# Designing a minibinder against a YgiT-type zinc finger protein

A helical tryptophan stands out in the binding site of this target, a YgiT-type zinc finger domain-containing protein. The site also includes a loop of largely nonpolar residues, several acidic side chains and a polar helix face.

Target sequence: MSIFNLFKRSDIECPRCLGKGFVDWEDIVRLNRQLKWVPAPCAYCDAAGKVHEEMLSKVAVDCMYLTIDLPESVIEKIKEGDKETIEKGQQRELFIDQLIQYAAHHYLNKNMDAESIANLYLSTEEESALFSVTREELIQYIQGVIELKKSELN

Starting minibinder, 67 residues: MEKINEKALRRFYRENRKEIRAARREGDREKLISLLKEAVSEDGKPVTEEEEAEIKRIVARMFLNLR

Structures and outcomes alike are computed, not measured, with every effect drawn from a comparison of predicted interfaces.

The binder's first helix runs from that tryptophan, target W25, past target P39 toward target D69. Its third helix meets target residues 35–38 and the target helix bearing E137. All mutations are in the binder. Each variant is built on and compared with the running best, initially the starting design, and mutations carry forward only when a variant takes its place.

## 1. K3M + R57E

What follows from replacing two positive charges through K3M + R57E? The pair is predicted to destabilize the complex. In the binder's opening loop, methionine gives up the lysine's contact with target W25, and neighboring I4 loses its backbone hydrogen bond to that residue. In helix 3, glutamate only grazes target Q140, where arginine rested. Either mutation could be responsible.

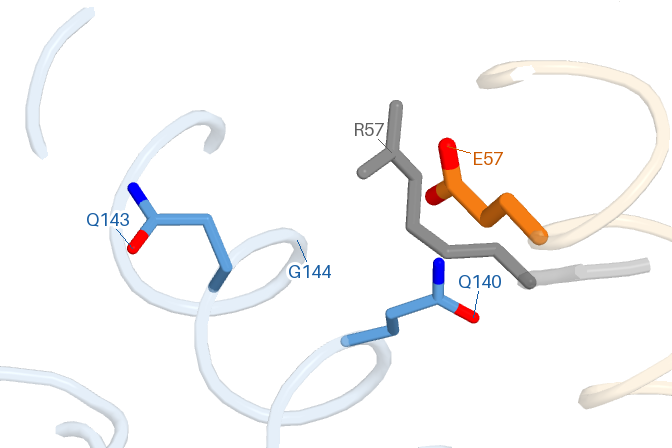
R57E near target Q140, Q143 and G144, with the old side chain gray, the new one orange and target residues blue. In every panel, a dashed line is a polar contact in that particular model; the description keeps to bonds found in a majority of the models.

## 2. E6V + A60R

How does the binder fare with E6V + A60R? The predicted complex is less stable. In helix 1, valine touches target F22 but surrenders the glutamate's hydrogen bond to the target W25 backbone. In helix 3, arginine keeps the alanine's contact with target E137 and reaches target Q140, which binder R57 no longer packs against. The two effects cannot be separated here.

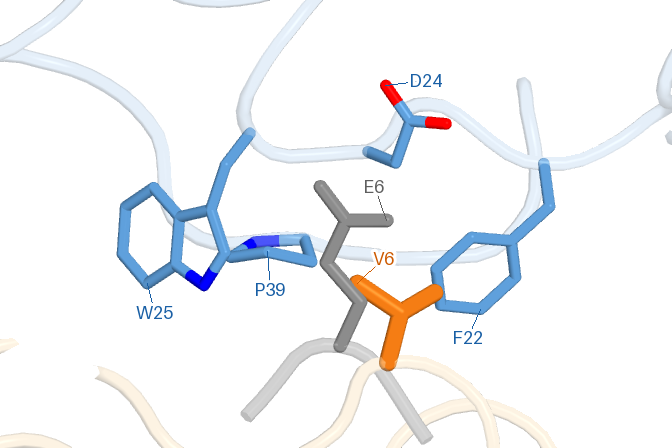
E6V beside target F22, D24, W25 and P39.

## 3. R24P + A53V

What does R24P + A53V do? It is expected to destabilize the complex. Binder position 24 loses its contact with target D69, while position 53 in helix 3 only brushes target Q140 either way. Proline lacks a backbone amide hydrogen, so it may also disturb helix 1.

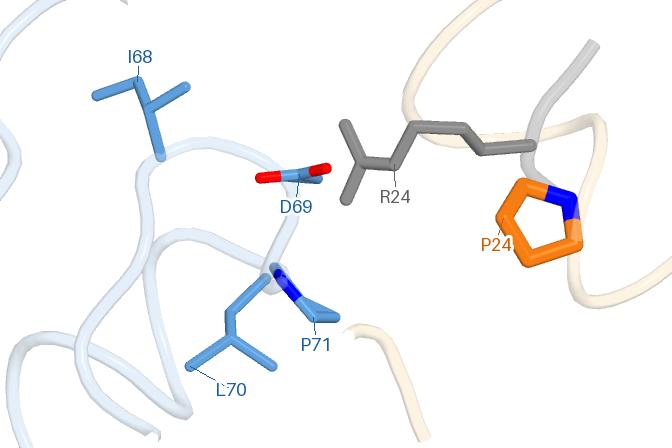
R24P with target I68, D69, L70 and P71.

## 4. Y13F

Does removing a hydroxyl from helix 1 with Y13F matter? Yes, it is predicted to destabilize the complex. The ring stays against target A40 and P41 and adds target I68, but the hydrogen bond to target D69 disappears. That bond plausibly helps in this pose, although binder I4 also loses its backbone bond to target W25.

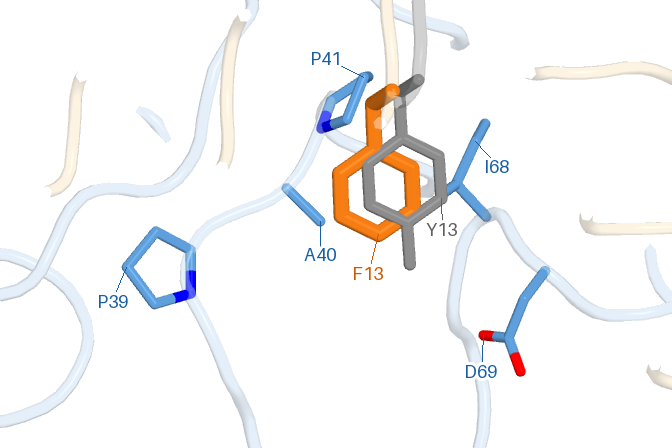
Y13F among target A40, P41, I68 and D69.

## 5. I4M + R61K

What is the effect of I4M + R61K? Predicted stability stays about the same. Binder position 4 lets go of target W25. In helix 3, lysine lies along target residues 35–38 as arginine did, keeping the hydrogen bond to the target W37 backbone and adding one to that of Q34. Either long, positive side chain seems to suit these backbone carbonyls.

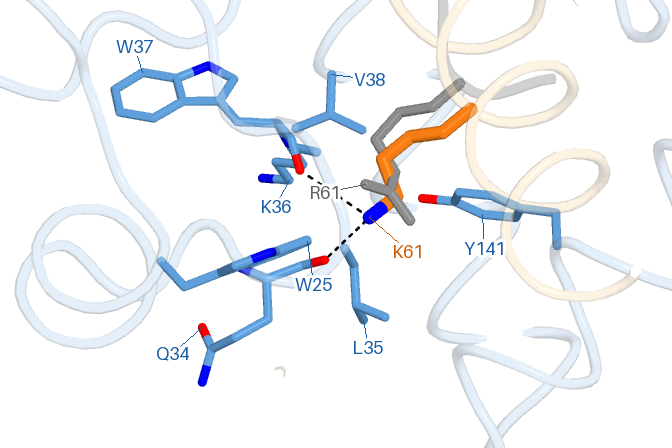
R61K alongside target Q34, L35, K36, W37 and V38.

## 6. E6R

What happens when E6R reverses a charge in helix 1? The reversal is predicted to destabilize the complex. Glutamate sat near the like charge of target D24, and arginine forms salt bridges with target D24 and E26. However, the hydrogen bond to the target W25 backbone is lost, as is binder R61's bond to target W37. These losses may outweigh the better charge match.

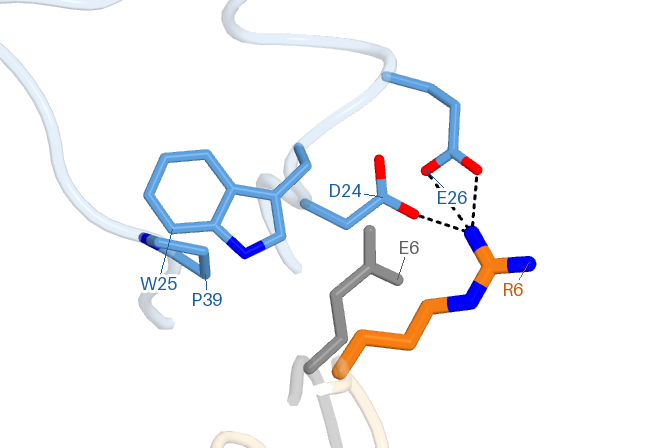
E6R near target D24, W25 and E26.

## 7. R24I + A60K

How does R24I + A60K compare with the running best? It is predicted to destabilize the complex severely. Beforehand, binder R24 touches target D69 and binder A60 touches target E137. The variant cannot be placed reliably on the target, so there are no new contacts to explain the result.

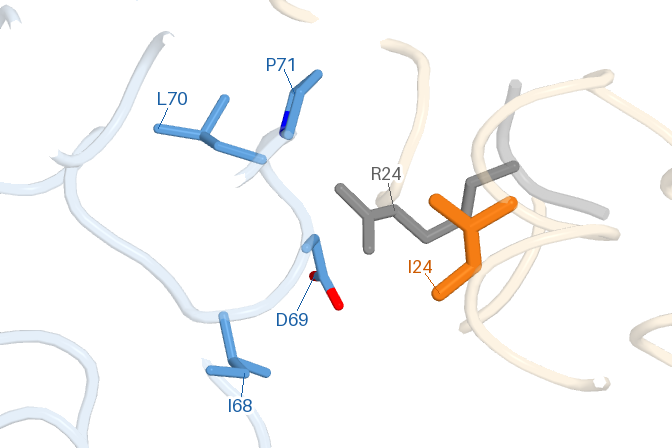
R24I near target I68, D69 and L70, with the variant laid onto the earlier design's pose.

## 8. A60R

What does A60R do alone? A large destabilization is predicted, and the binding arrangement becomes uncertain. Alanine sits against target E137, so there may be little room for a long side chain, even an oppositely charged one. This inference is tentative, since the same arginine is accommodated alongside E6V, with a milder loss that the contacts do not explain.

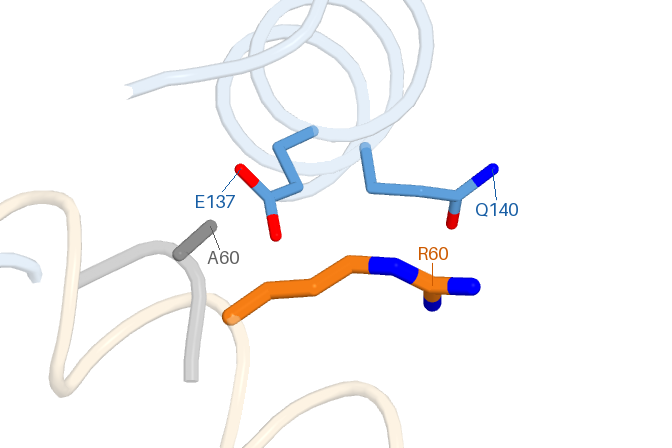
A60R with target E137 and Q140.

## 9. L9Y + R29L

Where does L9Y + R29L leave the complex? It comes out less stable in the prediction. In helix 1, tyrosine keeps the leucine's contact with target P39 and adds a hydrogen bond to its backbone. In helix 2, leucine still touches target E137 but cannot reproduce the arginine's salt bridge there or its bond to the target S132 backbone. Those polar losses are a likely cause, though neither mutation is isolated.

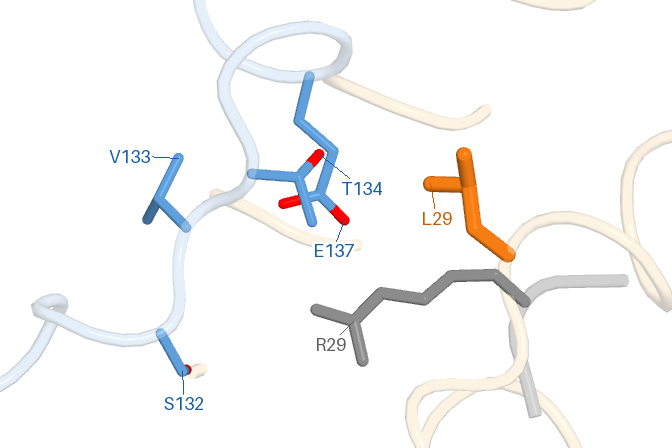
R29L beside target S132, V133, T134 and E137.

## 10. E6A + R10L

Does making helix 1 less charged with E6A + R10L change anything? Computed stability hardly moves. Leucine rests on target F22 just as arginine did. Alanine touches target P39 and drops the hydrogen bond to target W25, but it also removes the negative charge near target D24. The loss and the relief may offset each other.

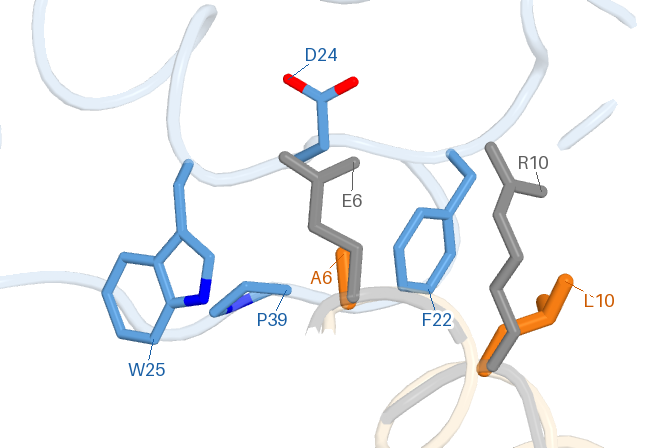
E6A + R10L near target F22, D24, W25 and P39.

## 11. A53H

What comes of enlarging a helix 3 side chain with A53H? The mutation is predicted to be roughly neutral. Histidine, like alanine, only skims target Q140, suggesting that this position is peripheral. Binder N65 loses its hydrogen bond to the target K36 backbone without evident cost.

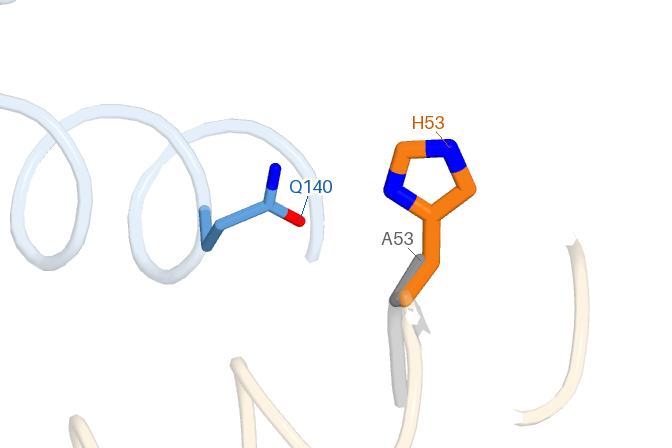
A53H and target Q140.

## 12. E6N

How does the complex respond to E6N? This mutation is predicted to stabilize it greatly, and the variant becomes the running best. Asparagine keeps the hydrogen bond to the target W25 backbone, packs against that residue and bonds to target E26, with no negative charge beside target D24. Binder L9 also reaches target W25, and binder R67 gains contact with target R92 and L130.

A neutral amide appears to relieve repulsion while preserving the backbone bond. Valine, arginine and alanine all remove the negative charge too, but each forfeits that bond.

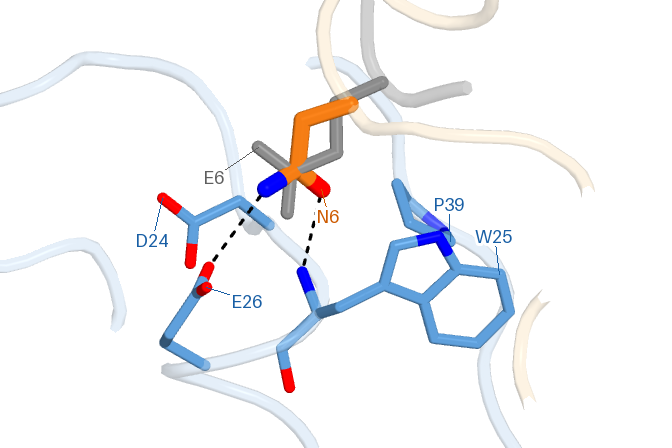
E6N beside target D24, W25, E26 and P39.

## 13. Y13F + R24Y

With E6N carried forward, what does Y13F + R24Y do? It leaves predicted stability essentially unchanged. Phenylalanine retains target F22, A40 and P41 but loses I68. Tyrosine at binder position 24 touches target D69 without the arginine's salt bridge or its bond to the target I68 backbone. In this running best, binder Y13 has no hydrogen bond to lose, which may explain why its hydroxyl now seems dispensable.

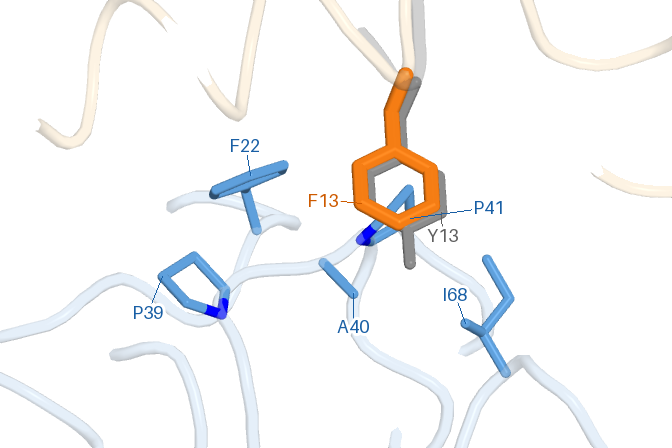
Y13F among target F22, A40, P41 and I68.

## 14. A53E + L64E

What if A53E + L64E adds two acids to helix 3? Together they are predicted to destabilize the complex. Binder position 53 remains at the fringe of target Q140. Position 64 keeps its backbone bond to target R92 but loses the leucine's packing against target F131, V133 and Y141. A carboxylate suits this hydrophobic patch poorly, making L64E the likelier, though unproven, cause.

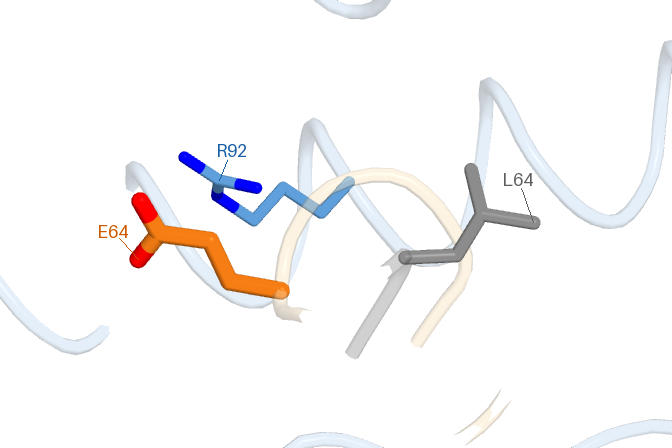
L64E near target R92, with the old binder laid onto the new pose.

## 15. R67Q

Does R67Q at the binder's tail make a difference? Little change in stability is predicted. Arginine contacts target L130, F131 and V133 but lies near the positive target R92. Glutamine trades these for a backbone hydrogen bond to target R92 and a bond to target S132, apparently an even exchange.

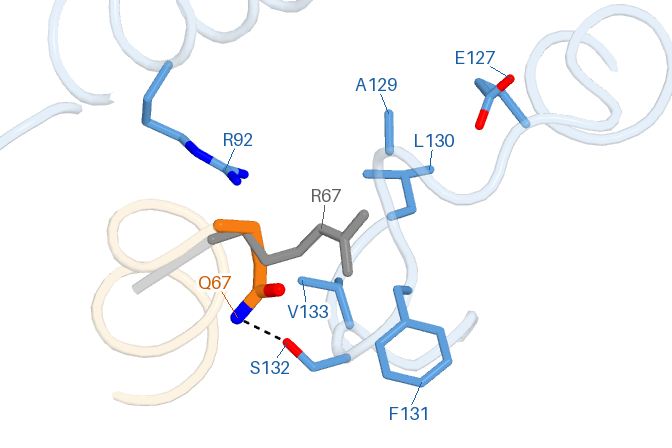
R67Q with target R92, L130, F131, S132 and V133.

## 16. K56V

What results from K56V in helix 3? The modelled complex is about as stable as before. Lysine scarcely reaches target Q140, whereas valine sits against both target E137 and Q140. Nonpolar contact with these polar side chains may be worth little.

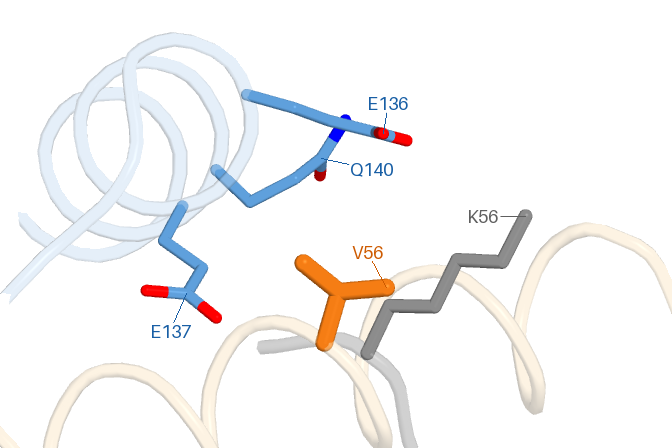
K56V near target E136, E137 and Q140.

## 17. N6R + R29K

How does N6R + R29K fare? It is predicted to destabilize the complex sharply. The pair replaces the asparagine bonded to target W25 and E26 and the arginine bonded to target S132 and E137. No trustworthy pose emerges, so the new contacts are unknown. The earlier E6R result casts suspicion on position 6, but R29K may contribute.

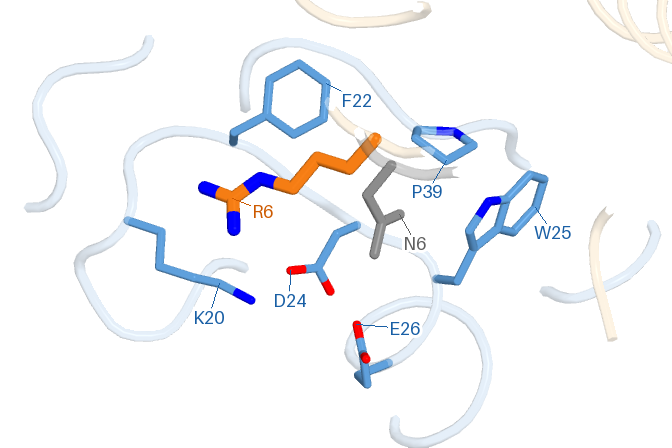
N6R with target F22, D24, W25 and E26.

## 18. R61K

What does R61K do as a single mutation? It is predicted neither to stabilize nor to destabilize the complex appreciably. Lysine again preserves the arginine's contacts along target residues 35–38, adding a bond to the target Q34 backbone and contact with target Y141. Binder L64 and R67 lose some contact with target R92, but overall the two basic residues look interchangeable.

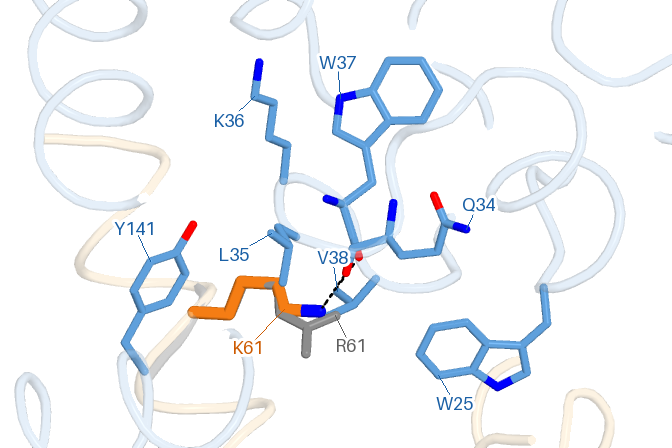
R61K alongside target Q34, K36, W37, V38 and Y141.

## 19. L9F + Y13W

What happens when L9F + Y13W enlarges two helix 1 side chains? The pair is predicted to stabilize the complex, and this variant becomes the running best. Phenylalanine keeps the leucine's contacts with target W25 and P39 and adds target V38. Tryptophan covers target F22, A40, P41 and I68 as tyrosine did, and also hydrogen-bonds to the target P39 backbone. Broader rings probably suit this nonpolar, proline-containing surface, although neither mutation can be credited alone.

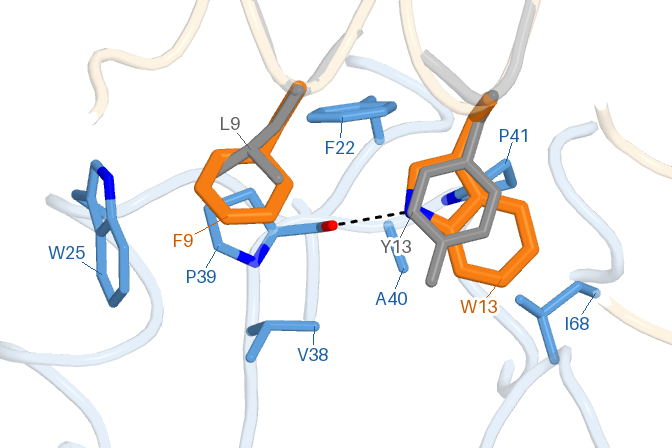
L9F + Y13W among target F22, W25, V38, P39, A40, P41 and I68.

## What this target wants from a binder

The overall best design carries E6N + L9F + Y13W and is predicted to form a far more stable complex than the starting design, with a confidently modelled interface.

Final sequence: MEKINNKAFRRFWRENRKEIRAARREGDREKLISLLKEAVSEDGKPVTEEEEAEIKRIVARMFLNLR

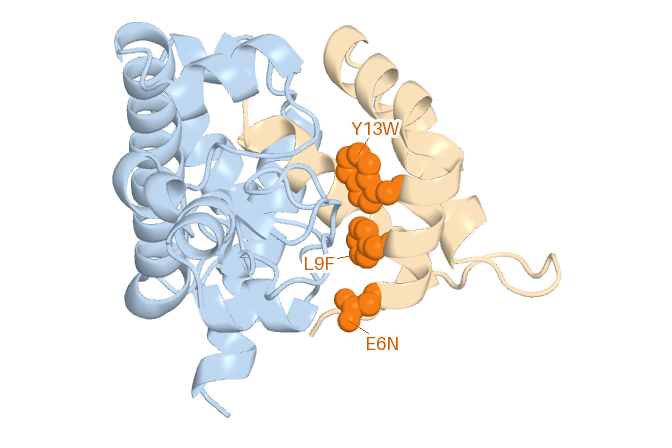
The whole final complex, with the target pale blue, the binder pale orange and side chains that differ from the start as orange spheres.

In helix 1, the predictions most clearly favor asparagine at binder position 6, a neutral side chain that bonds to the target W25 backbone beside acidic neighbors. They also favor phenylalanine at position 9 together with tryptophan at position 13, covering the nonpolar surface around target P39.

Elsewhere, they favor keeping arginine at binder position 29 for target S132 and E137, and a hydrophobic residue at position 64 for target V133 and Y141, though both lessons come from paired mutations. Binder position 60 does best as a small alanine, while position 61 accepts arginine or lysine against the target's loop backbone. Positions 53, 56 and 67 each tolerate a substitution without predicted gain.

The predictions argue against long basic residues at binder position 60, either glutamate or arginine at position 6, and probably an acid at position 64 or proline at position 24. At this site, new salt bridges alone do not ensure a predicted gain, and the favored designs combine hydrogen bonds to the target backbone with close nonpolar packing.